The target is the gliding motility lipoprotein GldH from a Saprospiraceae bacterium.

Target sequence: MRGIPSALLYLLPLTILSSCLADHFYAETAEIVDQSWQYVDTLEYSFDIQDTTTRYDIGLTIKHSDEYAFQNLYVKIFTVFPDGKNLAQTLPIDFADHTGKWYGVCSGDICTLEVILQENAIFNQMGMHHFKIAQFMRVDPVIGIESIGLFLDQKD

Starting minibinder: DPAEEFIDKFFDAMDEADGESADEKLERLEKLYDEFEEKGKLTEEVVELAKAFYGMIKALGADEPPSLAKKLAEN

Predicted structure:
């Protein structure tokens, strides 16, 4: 009875199409409990690089309250390379223009902002990379950040 | 508020420390911690802030200075 596999084959193509619409090599979202981000709450992401010639765009997807009190967010980004070496960078992320208008797309009381951290990045080491993100505002906790996603988009 | 003061002084110290090694930055954090300890300002909140800032600087590959690590463990 070779006709039964046909229904299963229809389900497989549908699943593949859903995967093909997702263009991220890596994407993980860290939720911030109660929109209350403390200095001690370090967001952690890890991804495995097996090809040191592939180029990636590296970015963040940030969801914040439309009542967020500041026009920007300072973060400290820590990178732990496969060889154990570390890099730390302080990065200002602008949420609004000088008039206070949000750059992100707002729906209800939440705005979604996509930020490209680096275009055409190449990872020159194979293995696990760890990204860690800490809030670096002069206030603790910082209120109004719902989540931060990290994504890597393969460029070819 | 000792926690607000600690935060402000930490960030001021890190701004002054631009270009310094992670070990030099840990020395600045230790001096700030010792200042607060001497003045009786080591609240639970200040100790937790010091631990958080220690972790941030240590991620830069600093060799752990025994005295600061011991002080934070004793809290």
């Amino acid at each position: 009875m070779r006709g039964i596999p046909s229904a299963l084959l229809y389900l497989l193509p549908l699943t593949i199409l859903s995967s093909c619409l997702a263009d991220h090599f890596y994407a993980e979202t860290a939720e911030i409990v109660d929109q209350s981000w403390q200095y001690v709450d370090t967001l952690e992401y890890s991804f495995d690089i097996q090809d040191t010639t592939t180029r990636y765009d590296i970015g963040l997807t940030i969801k914040h309250s439309d009542e967020y009190a500041f026009q920007n967010l300072y973060v400290k980004i820590f990178t732990v390379f496969p060889d154990g070496k570390n890099l730390a960078q302080t990065l200002p992320i602008d949420f609004a223009d000088h008039t206070g208008k949000w750059y992100g797309v707002c729906s209800g009381d939440i705005c979604t902002l996509e930020v490209i951290l680096q275009e055409n990045a190449i990872f020159n080491q194979m293995g696990m990379h760890h990204f860690k993100i800490a809030q670096f505002m002069r206030v603790d906790p910082v209120i109004g950040i719902e989540s931060i996603g990290l994504f890597l988009d393969q460029k070819d | 508020d000792p926690a607000e003061e600690f935060i402000d002084k930490f960030f001021d110290a890190m701004d002054e420390a631009d270009g310094e090694s992670a070990d030099e930055k840990l020395e600045r954090l230790e001096k700030l911690y010792d200042e607060f300890e001497e003045k009786g300002k080591l609240t639970e909140e200040v100790v937790e802030l010091a631990k958080a800032f220690y972790g941030m600087i240590k991620a830069l590959g600093a060799d752990e200075p025994p005295s600061l690590a011991k002080k934070l463990a004793e809290n």

Nothing here was measured: all structures and effects on binding are computational predictions.

The first mutant changes binder proline 65 to alanine, in a loop. The starting design has no reliable placement on the target, so the proline's contacts are unknown. The mutant scores about level with the start, which remains the best design so far. Ala65 makes no consistent contact with the target.

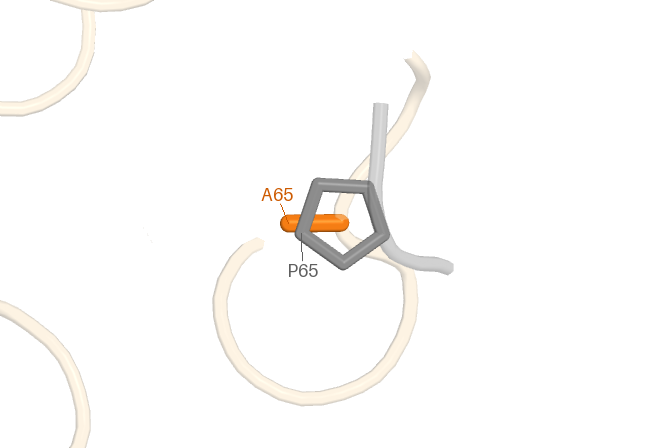
Proline 65 to alanine, with the old side chain gray and the new one orange; target residues, blue in close-ups, are too distant to appear here. The close-ups each come from a single predicted structure, whose polar contacts are dashed; the discussion ignores those that don't recur across predictions.

Glycine 61 to glutamine alters another loop residue with no known partners. The mutant scores neither clearly above nor below the start and is set aside. Its placement is still uncertain.

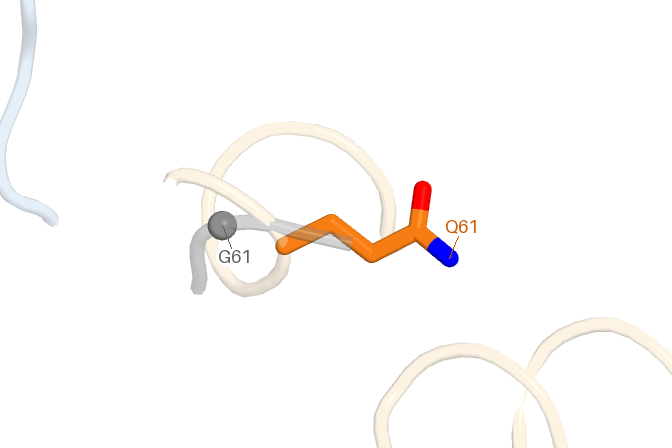
Glycine 61 to glutamine, with the old binder overlaid on the new pose and no target residue in range.

Methionine 56 to glutamate puts a charge in helix 3, where the methionine's contacts are likewise unknown. This scores below the start. Neither design docks reliably, so contacts cannot explain the drop.

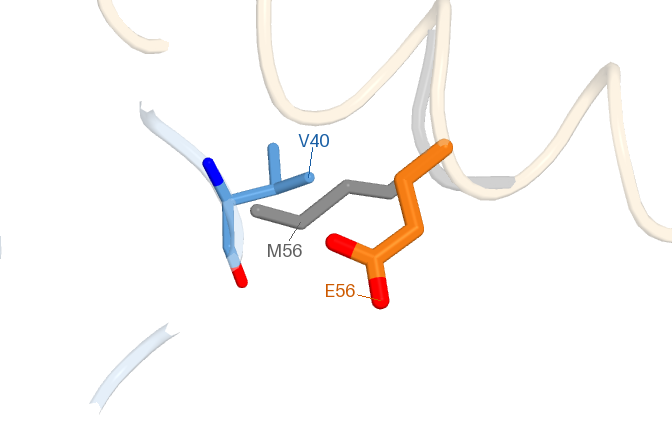
Methionine 56 to glutamate near target Val40, with the old binder overlaid on the new pose.

The next mutant pairs aspartate 8 to alanine, in helix 1, with leucine 60 to alanine, in a loop; neither old residue has established contacts. It scores above the start and becomes the best design so far. The binder now has a defined placement, with Ala60 grazing target Ala88 and Ala8 lacking a stable partner. Less bulk at position 60 may let the loop approach, but neither substitution is tested alone.

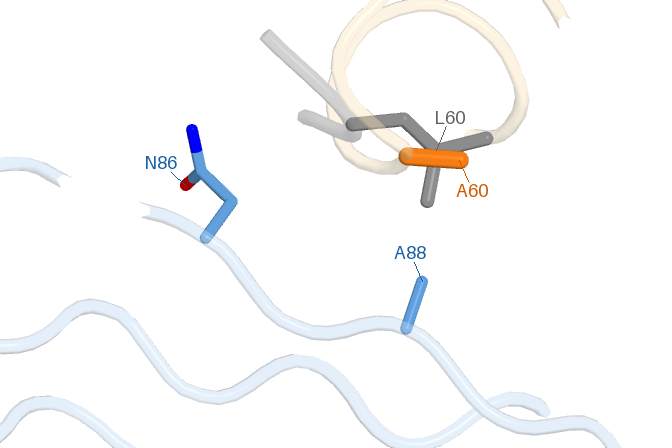
Leucine 60 to alanine beside target Asn86 and Ala88.

Phenylalanine 11 to tyrosine and aspartate 15 to glutamine both fall in helix 1. Phe11 rests against target Tyr39, Phe136, Met137 and Arg138, and Asp15 forms a salt bridge with that arginine. The pair scores far below the best design so far, and the placement becomes uncertain again. Adding a hydroxyl to a largely nonpolar contact and removing a charge pair could both contribute.

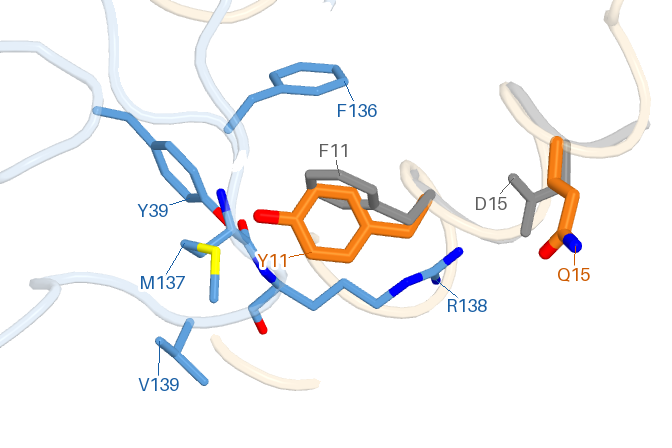
Phenylalanine 11 to tyrosine and aspartate 15 to glutamine, overlaid on the earlier pose by target Tyr39, Phe136, Met137 and Arg138.

Another mutant combines phenylalanine 11 to glutamine with leucine 49 to arginine. Leu49, in helix 3, touches target Tyr39, part of the patch that Phe11 covers. The result scores far below the best design so far. No dependable docking remains, plausibly because polar side chains cover this hydrophobic surface poorly.

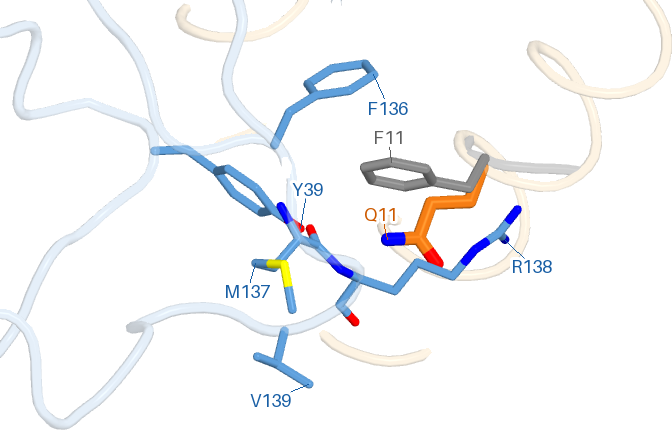
Phenylalanine 11 to glutamine, overlaid on the earlier pose by target Tyr39, Phe136, Met137 and Arg138.

In helix 3, phenylalanine 53 to arginine accompanies methionine 56 to serine. Both old residues lie against target Tyr39, and Met56 also reaches target Lys76, Phe78 and Phe136. This mutant scores far below the best design so far. It has no clear binding mode, probably because nonpolar packing against the aromatic rings is lost, though each substitution's share is unknown.

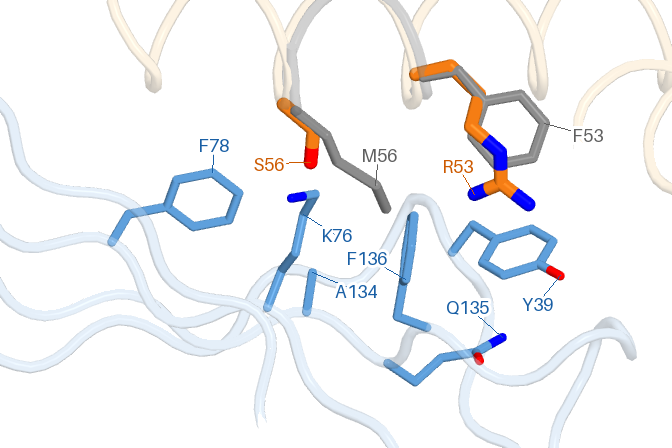
Phenylalanine 53 to arginine and methionine 56 to serine, overlaid on the earlier pose by target Tyr39, Lys76, Phe78 and Phe136.

Alanine 8 to aspartate restores the starting residue, alongside lysine 25 to methionine in helix 2. Neither Ala8 nor Lys25 touches the target consistently. The mutant scores above the best design so far, and both substitutions carry forward. Asp8 forms a salt bridge with target Arg138, while Met25 lies against target Lys76 and Phe78. The binder shifts: its Met14 meets target Phe136, and its Asp18 touches target Gln89 and hydrogen bonds to the backbone of target Thr90. Binder Ile7 and Leu49 leave target Tyr39, and binder Asp15 loses its salt bridge. The gain could come from the new charge pair, the nonpolar packing or the shift itself.

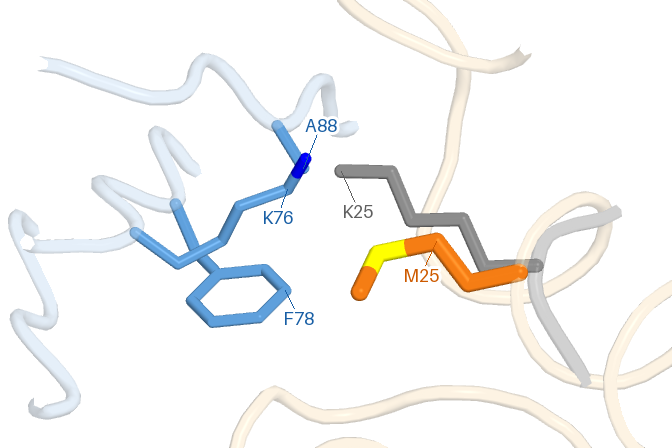
Lysine 25 to methionine by target Lys76, Phe78 and Ala88, with the old binder overlaid on the new pose.

Serine 21 to asparagine enlarges a loop residue that brushes target Asn86 and Leu87. It scores below the best design so far. Asn21 finds no lasting partner, and binder Asp18, Gly19 and Ala22 lose contacts with target Gln89, Ala88 and Phe78, respectively. Binder Asp15 and Leu49 regain their earlier contacts, but disturbing the loop apparently costs more.

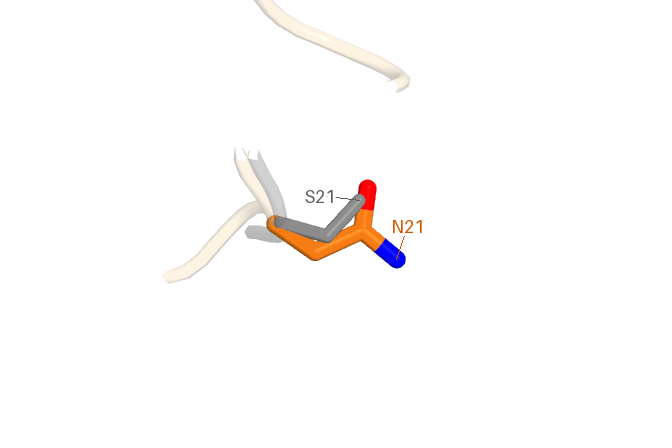
Serine 21 to asparagine, with the old binder overlaid on the new pose and no target residue in range.

Glutamate 20 to tyrosine comes with phenylalanine 53 to lysine. Loop residue Glu20 shares a backbone-to-backbone hydrogen bond with target Ala88, and Phe53 leans on target Tyr39. Together they score far below the best design so far, leaving the docking unresolved. Both mutants that put a charge at position 53 fare badly, suggesting that its ring matters, but each carries a second substitution.

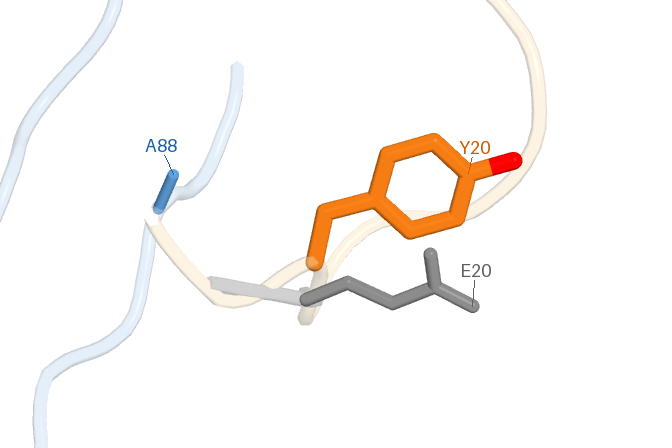
Glutamate 20 to tyrosine beside target Ala88.

Alanine 59 to glycine trims a loop residue whose backbone hydrogen bonds to target Lys132. Scoring above the best design so far, this mutant takes its place. Gly59 keeps that bond, and the backbone of binder Gly61 gains one to target Asn86. Glycine's flexibility may help the loop settle against the target's strands.

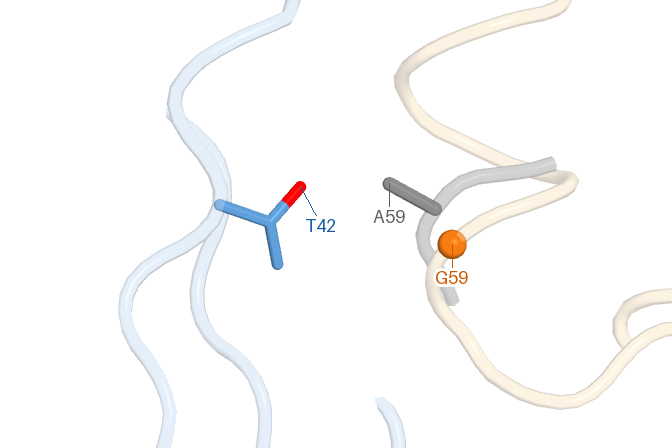
Alanine 59 to glycine near target Thr42.

Serine 21 to asparagine is tried on this new background, where the serine sits against target Asn86. The mutant scores below the best design so far. Asn21 keeps the contact, but binder Gly61 loses its hydrogen bond to Asn86. In both backgrounds, the larger side chain seems to unsettle nearby interactions.

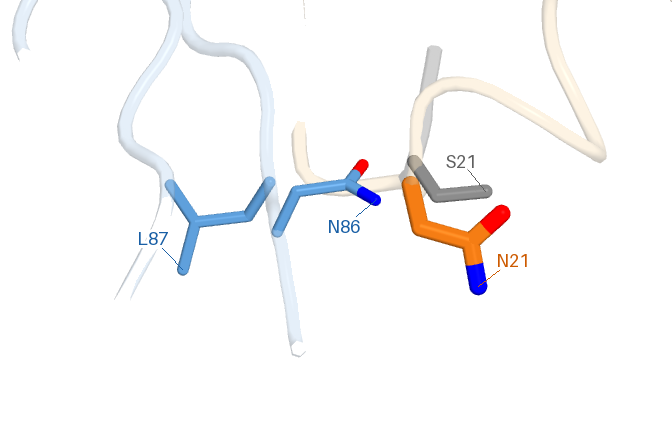
Serine 21 to asparagine beside target Asn86 and Leu87.

Serine 21 to glycine removes the side chain next to target Asn86. This scores about the same as the best design so far and is not kept. Gly21 only skims target Asn86 and Leu87, suggesting that small size matters more here than the serine hydroxyl.

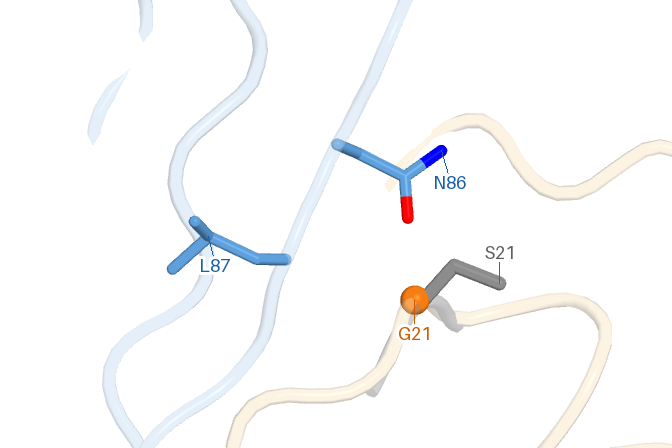
Serine 21 to glycine beside target Asn86 and Leu87.

Phenylalanine 11 to glutamate is paired with alanine 60 to isoleucine. Phe11 still covers target Tyr39, Phe136, Met137 and Arg138, while Ala60 now touches target Phe78. The mutant scores far below the best design so far. Glu11 keeps Phe136 and forms a salt bridge with Arg138, but gives up Tyr39 and Met137. Ile60 contacts target Phe78 and Lys132, with a backbone hydrogen bond to the lysine, and binder Gly61 loses its bond to target Asn86. The new interactions apparently cannot replace those lost.

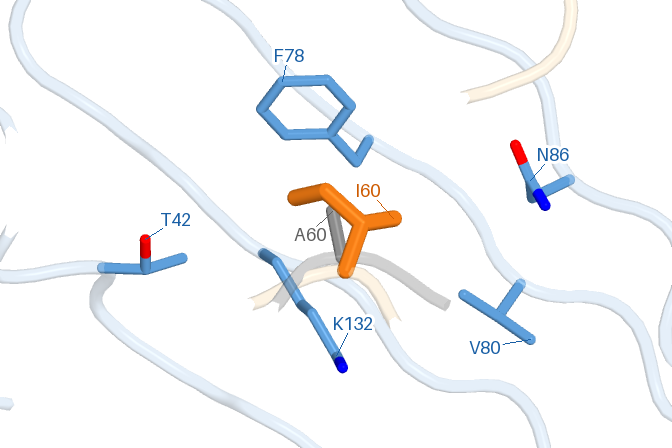
Alanine 60 to isoleucine among target Thr42, Phe78, Val80, Asn86 and Lys132.

Alanine 60 to isoleucine is then made alone, at the same contact with target Phe78. It scores below the best design so far. Ile60 reaches target Val80 and Asn86 as well as Phe78, so more contact need not mean a better fit; the branched side chain may crowd the loop. The milder drop implies that Glu11 added to the previous mutant's loss.

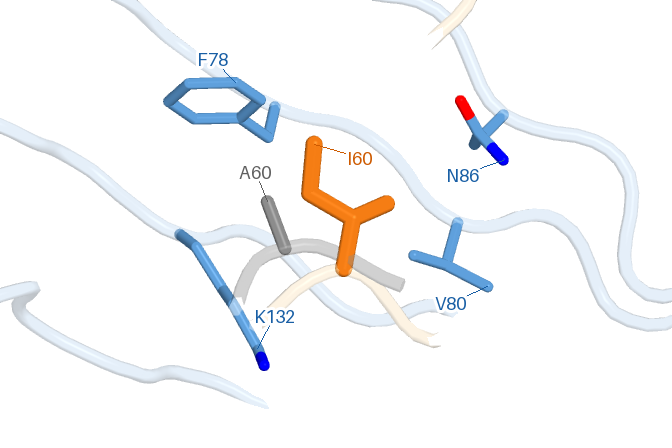
Alanine 60 to isoleucine among target Phe78, Val80, Asn86 and Lys132.

Phenylalanine 11 to tyrosine, by itself, adds a hydroxyl to the ring facing target Tyr39, Phe136, Met137 and Arg138. The outcome is a mutant that scores below the best design so far. Tyr11 hydrogen bonds to the Phe136 backbone and keeps every partner except Tyr39. Accommodating the hydroxyl may draw the ring away from that residue.

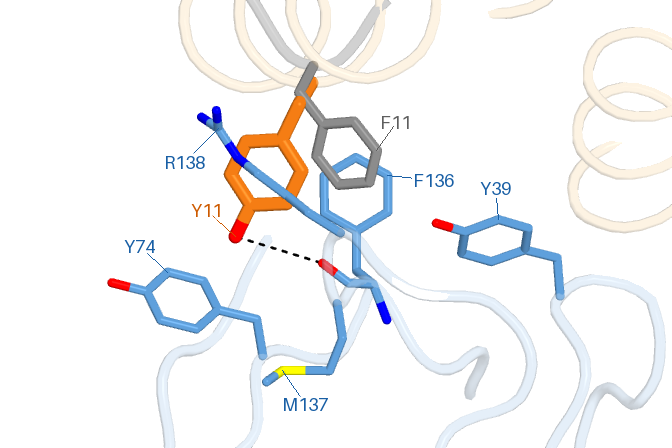
Phenylalanine 11 to tyrosine among target Tyr39, Tyr74, Phe136, Met137 and Arg138.

Alanine 52 to lysine lengthens a helix 3 residue that touches target Tyr39. The mutant scores above the best design so far and is kept. Lys52 lies along target Tyr39 and Val40 and forms a salt bridge with target Asp140. Lysine probably suits the site because its hydrocarbon stem covers nonpolar surface while its charged tip reaches the acid.

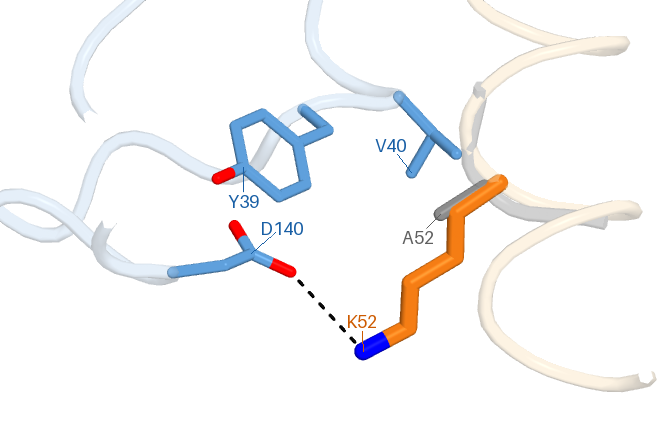
Alanine 52 to lysine beside target Tyr39, Val40 and Asp140.

This mutant is the best design overall, scoring far above the start with a confidently predicted interface. It carries lysine 25 to methionine, alanine 52 to lysine, alanine 59 to glycine and leucine 60 to alanine.

Final sequence: DPAEEFIDKFFDAMDEADGESADEMLERLEKLYDEFEEKGKLTEEVVELAKKFYGMIKGAGADEPPSLAKKLAEN

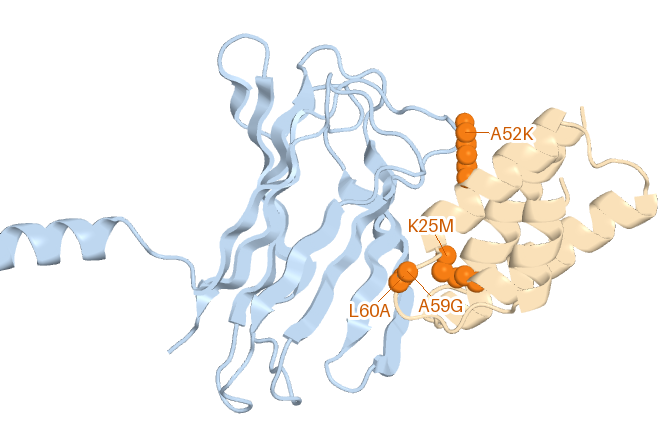
The whole final complex, with the target pale blue, the binder pale orange and side chains that differ from the start as orange spheres.

The predictions favor a binder that covers target Tyr39, Phe136 and Phe78 with nonpolar side chains. Binder Phe10, Phe11, Met14, Phe53 and Met56 serve the first two, while Ala22, Met25, Ile57 and Ala60 meet Phe78. Complementary charges surround this core: binder Asp8 and Asp12 pair with target Arg138, binder Asp18 with target Lys76, and binder Lys52 with target Asp140.

The favored loops bind largely through their backbones, with binder Gly19 and Glu20 hydrogen bonding to target Ala88, and binder Ala22 and Gly61 to target Asn86. Small residues suit these loops: serine or glycine at 21, glycine at 59 and alanine at 60. The predictions disfavor extra bulk at 21 or 60 and polar replacements for Phe11, even tyrosine. They also argue against charged or polar residues at 53 and 56, though that evidence comes mostly from paired substitutions.